Interviewer: The target is 2-haloalkanoic acid dehalogenase from Gammaproteobacteria.

Target sequence: MKLPTNLVWVFDLDDTLISELEYQKSGYKAICDVVESLYDKDVYSVIDDAVKGNKDVISEVCCFLGLPLTLKDSFIWIYRLHTPNIVLREGVSDFLLKLEPISNAVAIITDGRSISQRLKIGSLGLERYEVLVSEEWQETKPQLERFKHLQNKYKGASGFVYVGDNVTKDFIGPNKLGWITIGIKDSGQNIHPQITNNVDCDYLPNFWVNNFSELQDFIC

Starting minibinder: RFSLEDLFEFYKQAQILIDAYKTDKDVFKKLFKLFIYIIKKIFPGEDDPRFFKRFFSPKGGDPDKQEKFVKTLERLFKFKIDEYRRRRRR

Here is the predicted structure of the unmutated complex.
């Protein structure tokens, strides 16, 4: 199915344009490096074992180092402040390059802390797009103010598309606004499992794709 | 860019540091290293750990020095808080 040109295409960030699991690995690597630098200790295996055992990773690091659990917030901030060592998911860069010349605009609506989301944006070269971060707007999906902002800004557009992954929050808002909604299917690596059985149809996207290569079928 | 809530979270860590100084000097030393690392990320020019150490005494807490430490952190964060408030005014 081919969509019109002159649309505004809006993307989620985490588990849509990037793997949040890879971001988590980047953040834990940063904690490991800081611990080595400050305390001359290697916590790589402590972190790896905690992840595999579904344990609280930061608590396990504190315990190994003999630090009180009151330090967890400090390690959480190291995680948030690190320079991400991440890349765009396969096919994303190619799709965005093909999308730009036929679109009215490309934007990102993402939920998260301003500092960590802006660092992701910078490390990925995505700062060329308008980015609307939940914390900066004091709202989270499925609240509508960021979506309505883009609607009001781009009145000359042929329409609006939202691309995301999370049926609990991503699609119900843009569905109510009459946007085209496209879900990226979870290959099993998403941080937030994509459970779609017994979900109200208002929460489901209009279309599903397996990857960004399939998204190109909408613009060819 | 830091939110107002981010700045308050960092400000609260100063209180945790003061409490550790009063109760467990070994924990304080580890916390102080971590706190200085975070301050370097927020304020790249404000990274001299001797600046922060002068607010703490070897004989436990000194309320006047601890109050001065908190006020110094408020001053360091003040421009970030004021910048955030200016961008939120419209």
């Amino acid at each position: 199915m081919k969509l019109p040109t002159n649309l505004v295409w809006v993307f989620d960030l985490d588990d849509t344009l990037i793997s949040e699991l890879e971001y988590q690995k980047s953040g834990y690597k940063a904690i490991c490096d800081v611990v080595e630098s400050l305390y001359d200790k290697d916590v790589y295996s402590v972190i790896d074992d905690a992840v595999k055992g579904n344990k609280d990773v930061i608590s396990e690091v504190c315990c190994f180092l003999g630090l009180p659990l009151t330090l967890k917030d400090s390690f959480i901030w190291i995680y948030r402040l690190h320079t991400p060592n991440i890349v765009l998911r396969e096919g994303v860069s190619d799709f965005l390059l093909k999308l730009e010349p036929i679109s009215n605009a490309v934007a990102i609506i993402t939920d998260g802390r301003s500092i960590s989301q802006r660092l992701k944006i910078g490390s990925l070269g995505l700062e060329r797009y308008e980015v609307l971060v939940s914390e900066e707007w004091q709202e989270t999906k499925p609240q509508l103010e960021r979506f309505k902002h883009l609607q009001n800004k781009y009145k000359g557009a042929s329409g609006f598309v939202y691309v995301g992954d999370n049926v609990t929050k991503d699609f119900i808002g843009p569905n109510k606004l009459g946007w085209i909604t496209i879900g990226i299917k979870d290959s099993g690596q998403n941080i937030h499992p994509q459970i779609t059985n017994n979900v109200d149809c208002d929460y489901l996207p209009n279309f599903w794709v397996n990857n960004f290569s399939e998204l190109q079928d909408f613009i060819c | 860019r830091f939110s107002l809530e981010d700045l308050f979270e960092f400000y609260k860590q100063a209180q945790i540091l003061i409490d550790a100084y009063k109760t467990d000097k070994d924990v304080f030393k580890k916390l102080f290293k971590l706190f200085i690392y975070i301050i370097k990320k927020i304020f790249p020019g404000e990274d001299d750990p001797r600046f922060f150490k002068r607010f703490f005494s070897p004989k436990g807490g000194d309320p006047d020095k601890q109050e001065k430490f908190v006020k110094t952190l408020e001053r360091l964060f003040k421009f970030k808080i004021d910048e955030y408030r200016r961008r939120r005014r419209r």

Designer: All structures and effects here are computed predictions, judged at the interface rather than measured.

Interviewer: The first round makes L34V and I42A. In the binder's second helix, Leu34 rests on target Ser74, Phe75 and Ile78, while Ile42 has no steady contact. True or false: the pair would favor binding.

Designer: True, as predicted, and both edits carry forward. Binder Val34 now meets target Tyr39, Ala42 grazes Leu81, and Ile38 gains Trp77. Smaller side chains may let the helix settle closer, but neither edit gets sole credit.

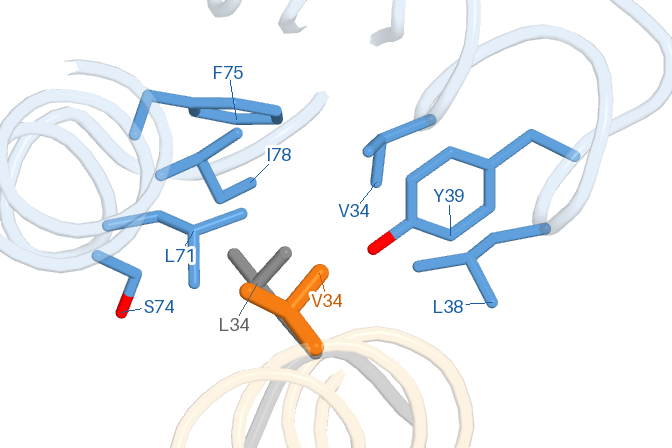
L34V near target Tyr39, Ser74, Phe75 and Ile78, with the old side chain gray, the new one orange and target residues blue. These views use one predicted model apiece and draw its polar contacts as dashes; the text follows the consensus of the predictions, so the two can differ.

Interviewer: Consider K30I with V34I. Binder Lys30 makes a backbone hydrogen bond with target Tyr39 and lies against Tyr39 and Leu67; binder Val34 also touches Tyr39. Do they raise, lower or preserve binding?

Designer: They lower predicted binding sharply, leaving no reliable placement. Branched isoleucine may be a poor substitute for lysine's long, flexible chain, or may crowd position 34.

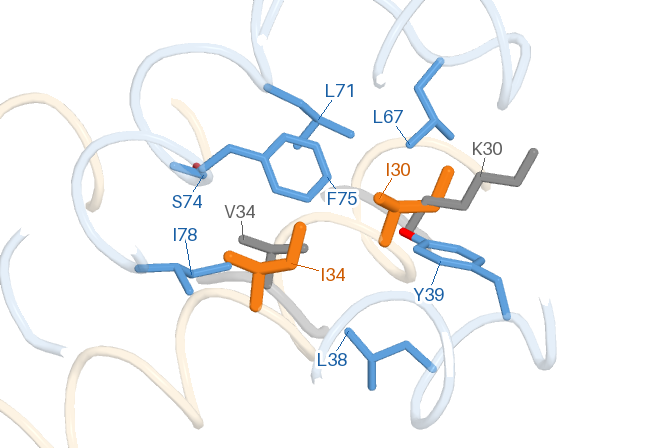
K30I and V34I near target Tyr39, Leu67 and Ile78.

Interviewer: In the binder's first helix, Glu9 forms salt bridges with target Arg80 and Arg113 and hydrogen-bonds to Trp77. Gln13 hydrogen-bonds to Ser74. What do E9L and Q13T do to the complex?

Designer: They greatly weaken it in the prediction, and the pose becomes uncertain. Leucine cannot pair with arginines, a likely cause, though threonine may contribute.

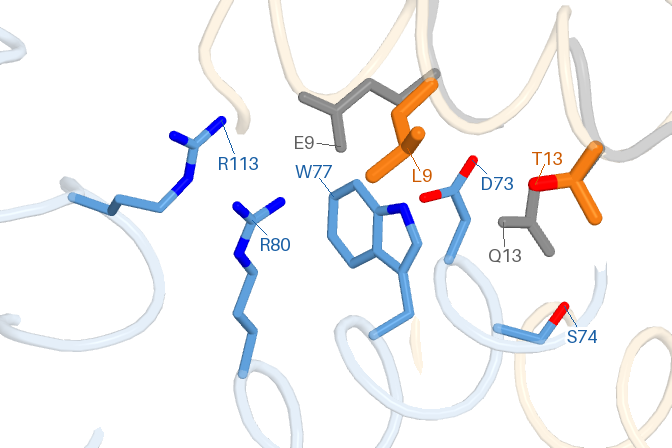
E9L and Q13T near target Ser74, Trp77, Arg80 and Arg113.

Interviewer: Binder Glu5 has no lasting target contact. Would you keep E5R or drop it?

Designer: Either way; predicted binding barely shifts, so the best design so far stands. Arg5 only brushes target Glu135, probably too little for the opposite charges to matter.

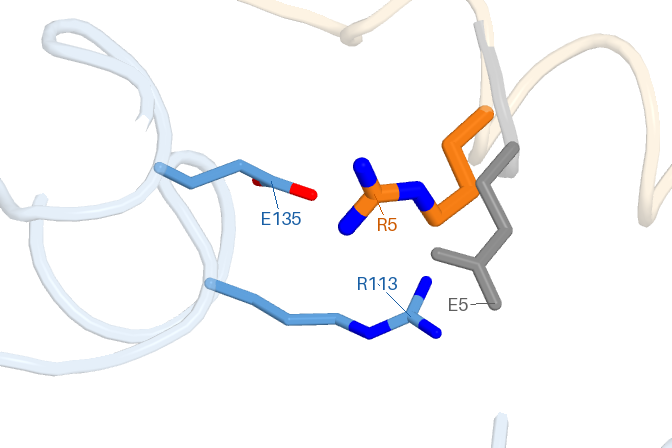
E5R near target Arg113 and Glu135.

Interviewer: Binder Phe10 lies on target Trp77, and Gln13 bonds to Ser74. Evaluate the effect of F10E with Q13D on affinity.

Designer: Predicted affinity falls steeply, with no dependable pose. Glutamate replaces a hydrophobic partner for Trp77, and aspartate could repel target Asp73. Either might be responsible.

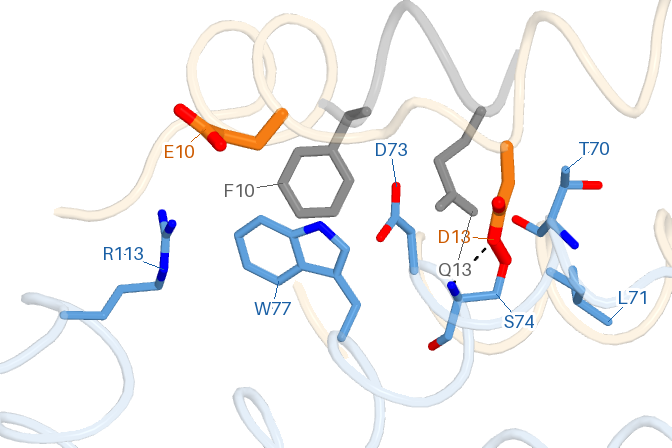
F10E and Q13D near target Asp73, Ser74 and Trp77.

Interviewer: Is Q13L alone, at that same Ser74 contact, expected to keep, gain or lose binding?

Designer: It is likely to gain, and it carries forward. Leu13 gives up the hydrogen bond and leans on target Asp73. Binder Val34 trades Tyr39 for Leu38, Leu71 and Ile78, while Phe2 leaves Trp77. Better hydrophobic packing across the interface may outweigh the lost bond.

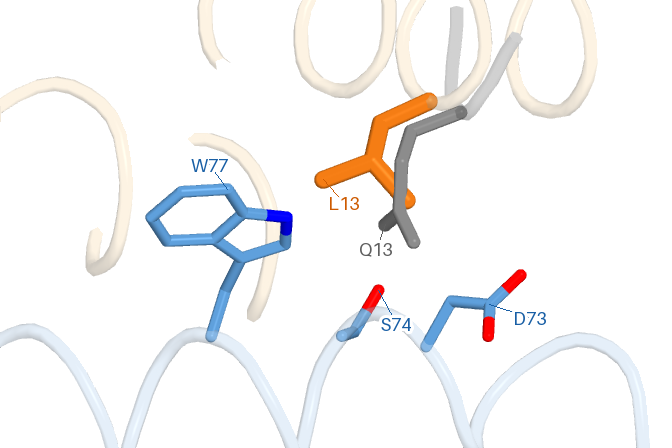
Q13L near target Asp73, Ser74 and Trp77.

Interviewer: At the binder's tip, Arg1 touches target Ile115 and makes a backbone hydrogen bond with Ser114. True or false: R1S would favor binding.

Designer: False; predicted binding is essentially unaffected, so it isn't adopted. Ser1 loses Ile115 but keeps the backbone bond, which presumably needs no particular side chain.

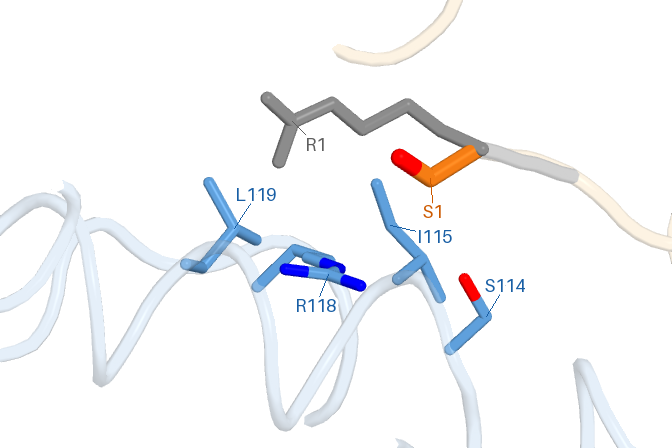
R1S near target Ser114 and Ile115.

Interviewer: Consider R1M at that tip, with F10L at the Trp77 contact. Do they raise, lower or preserve binding?

Designer: They preserve predicted binding, and neither is retained. Met1 keeps the Ser114 bond and adds a backbone bond with target Ile115. Leu10 still covers Trp77, suggesting that a hydrophobic side chain suffices without a ring.

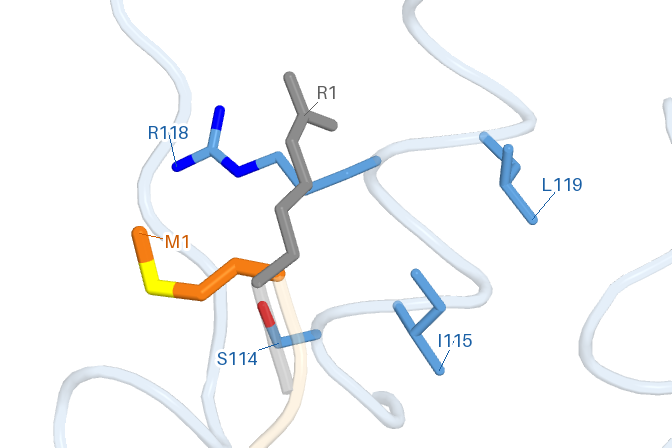
R1M near target Ser114 and Ile115.

Interviewer: Leu31, in the binder's second helix, sits against target Leu71. What does L31Y do to the complex?

Designer: Nothing notable in the prediction, so leucine stays. Tyr31 keeps Leu71 and hydrogen-bonds to Ser74, but binder Val34 swaps Leu71, Ser74 and Ile78 for Tyr39. Gains and losses may cancel.

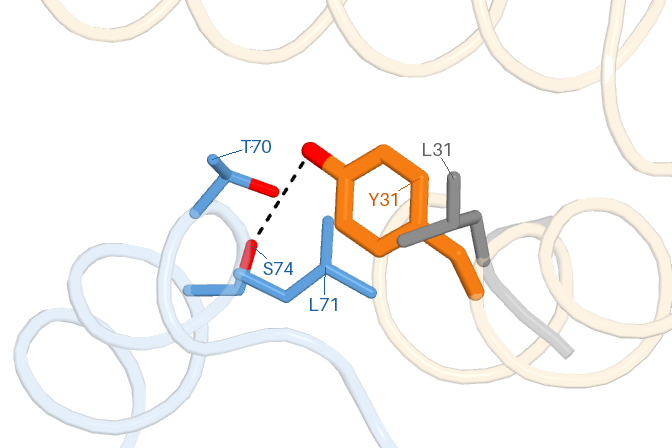
L31Y near target Leu71 and Ser74.

Interviewer: Arg88, in the binder's fourth helix, just reaches target Gln138. Would you keep R88K or drop it?

Designer: Either way; computed binding holds level, and arginine stays. Lys88 finds no steady partner, so that faint contact seems dispensable.

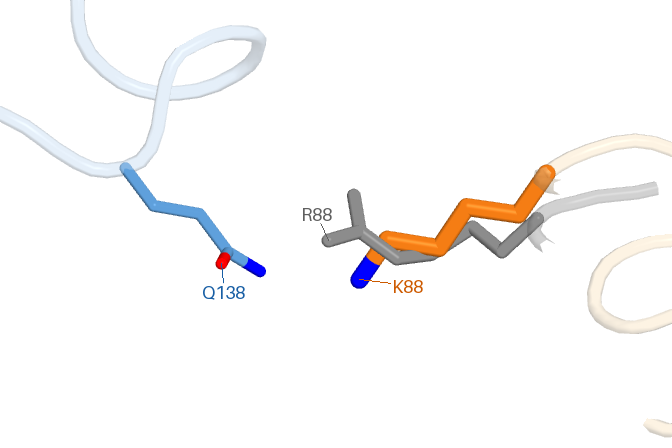
R88K near target Gln138.

Interviewer: Binder Glu9 engages target Trp77, Arg80 and Arg113. Lys33 lies along target Leu38 and hydrogen-bonds to its backbone. Evaluate E9M with K33M.

Designer: Predicted affinity drops heavily, and no convincing pose emerges. Methionine offers length but cannot reproduce those polar links. Both variants lacking Glu9 fare badly, which implicates it, although each carries another edit.

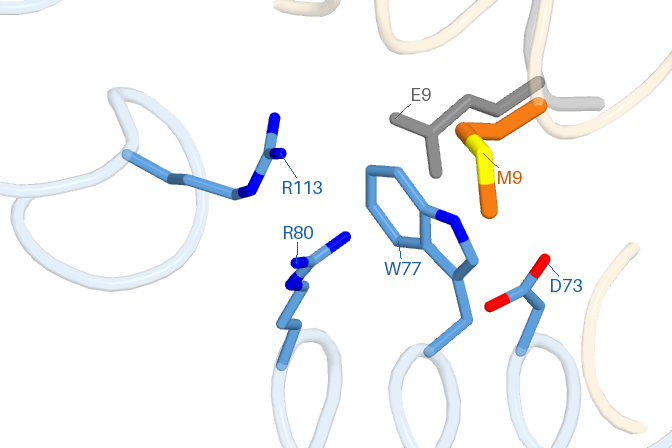
E9M near target Trp77, Arg80 and Arg113.

Interviewer: Binder Asp6 touches target Trp77 and forms a salt bridge with Arg113, close to the like-charged Glu135. Arg88 skims Gln138. Is D6Y with R88Q expected to keep, gain or lose binding?

Designer: It is likely to lose a great deal. Tyr6 contacts Trp77 and Ile115 and hydrogen-bonds to Glu135 and the Ile115 backbone, while Gln88 holds nothing. But the salt bridge goes, along with Arg1's bond to Ser114 and binder Val34's contacts with Leu38 and Leu71. The new bonds apparently cannot compensate, though the two edits aren't separated.

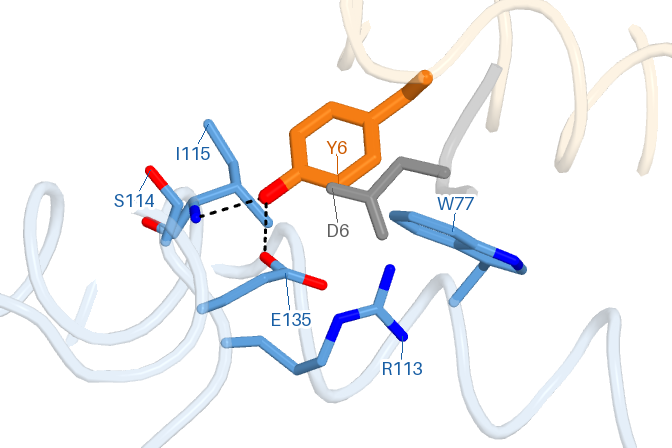
D6Y near target Trp77, Arg113, Ile115 and Glu135.

Interviewer: Binder Tyr37 covers the target's Val34 and Ile78, and Arg88 still skims Gln138. True or false: Y37S with R88E would favor binding.

Designer: False; it would strongly disfavor predicted binding. Ser37 scarcely reaches target Leu38 and Ile78, and Glu88 has no stable contact. Uncovering that hydrophobic patch is the likelier cause, though the charge reversal could matter.

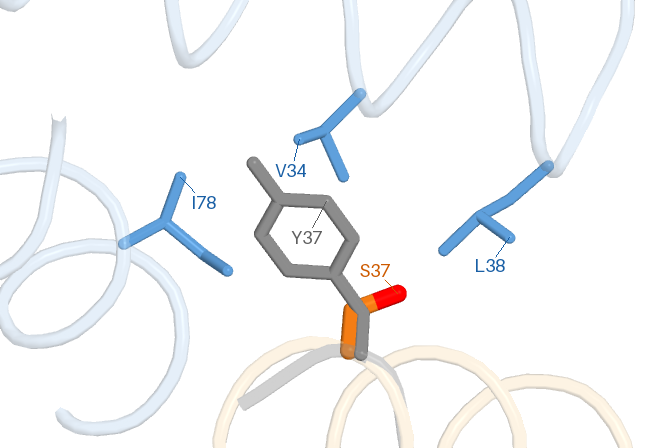
Y37S near target Val34, Leu38 and Ile78.

Interviewer: Consider L31I, where the binder meets target Leu71. Does it raise, lower or preserve binding?

Designer: It preserves predicted binding and isn't carried forward. Isoleucine makes the same contact, as one might expect from its similar size and chemistry.

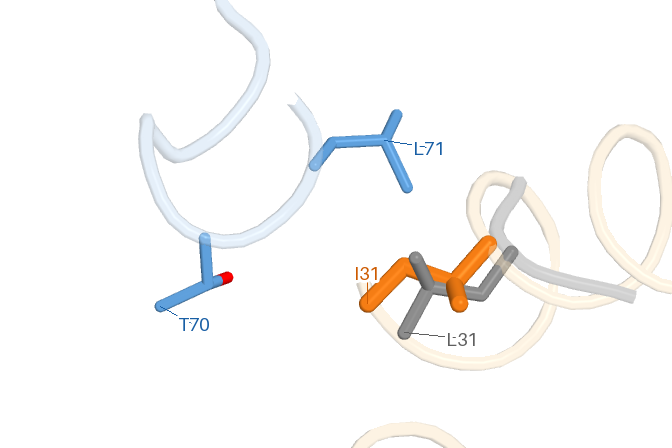
L31I near target Thr70 and Leu71.

Interviewer: Binder Glu5 now sits near the like-charged target Glu135, and Leu31 still meets Leu71. What do E5R and L31G do to the complex?

Designer: They strengthen it in the prediction, and both carry forward. Arg5 lies against target Arg113 despite their shared charge, and Gly31 hardly touches Leu71. Binder Leu13 gains Ser74 and Lys33 gains Tyr39, while its Val34 loses Leu71. Relieved acid repulsion or extra room might help, but the contacts give no clear explanation. E5R alone was neutral on an earlier design, and L31G never appears alone.

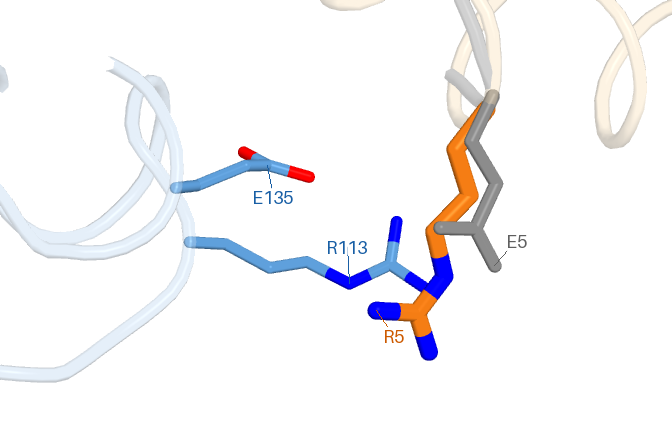
E5R near target Arg113 and Glu135.

Interviewer: Binder Lys33 bonds to the target Leu38 backbone and lies along Leu38 and Tyr39. Binder Ile38 rests on Ser74 and Trp77. Would you keep K33R with I38R or drop it?

Designer: Drop it; predicted binding suffers badly, with no trustworthy pose. Arginine at 38 may force charge and bulk into a snug contact, though Arg33 could also interfere.

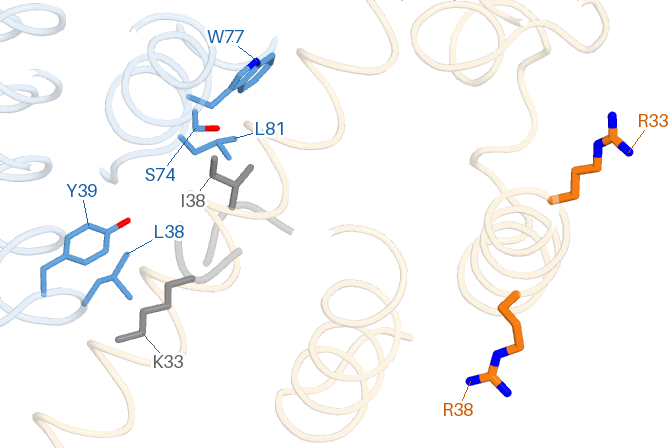
K33R and I38R, laid onto the earlier design's pose, near target Leu38, Tyr39, Ser74 and Trp77.

Interviewer: Which design comes out best overall?

Designer: The one carrying E5R, Q13L, L31G, L34V and I42A. Its interface is confidently modelled, and its predicted binding is far better than the start's.

Final sequence: RFSLRDLFEFYKLAQILIDAYKTDKDVFKKGFKVFIYIIKKAFPGEDDPRFFKRFFSPKGGDPDKQEKFVKTLERLFKFKIDEYRRRRRR

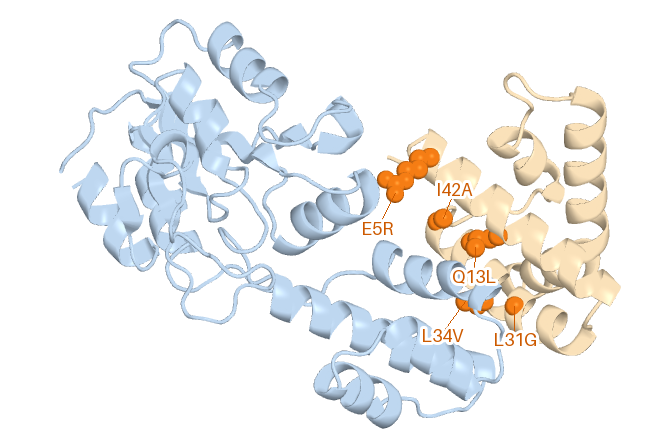
The final complex, with the target pale blue, the binder pale orange and the changed side chains as orange spheres.

Interviewer: What does this target want from a binder?

Designer: In the binder's first helix, the predictions favor acidic Asp6 and Glu9 facing target Arg113, with Glu9 also reaching Arg80. They favor phenylalanine or leucine at 10 against Trp77, and leucine at 13 beside Asp73 and Ser74.

In the second helix, they favor lysines at 30 and 33 along target Leu38 and Tyr39, compact valine at 34, bulky Tyr37 over the target's Val34 and Ile78, and hydrophobic Ile38 against Trp77. Positions 1, 5 and 31 tolerate varied side chains.

They disfavor removing those acids or lysines, shrinking Tyr37, or putting charge at 10, 13 or 38. Those warnings all come from paired edits, so each position's share remains uncertain.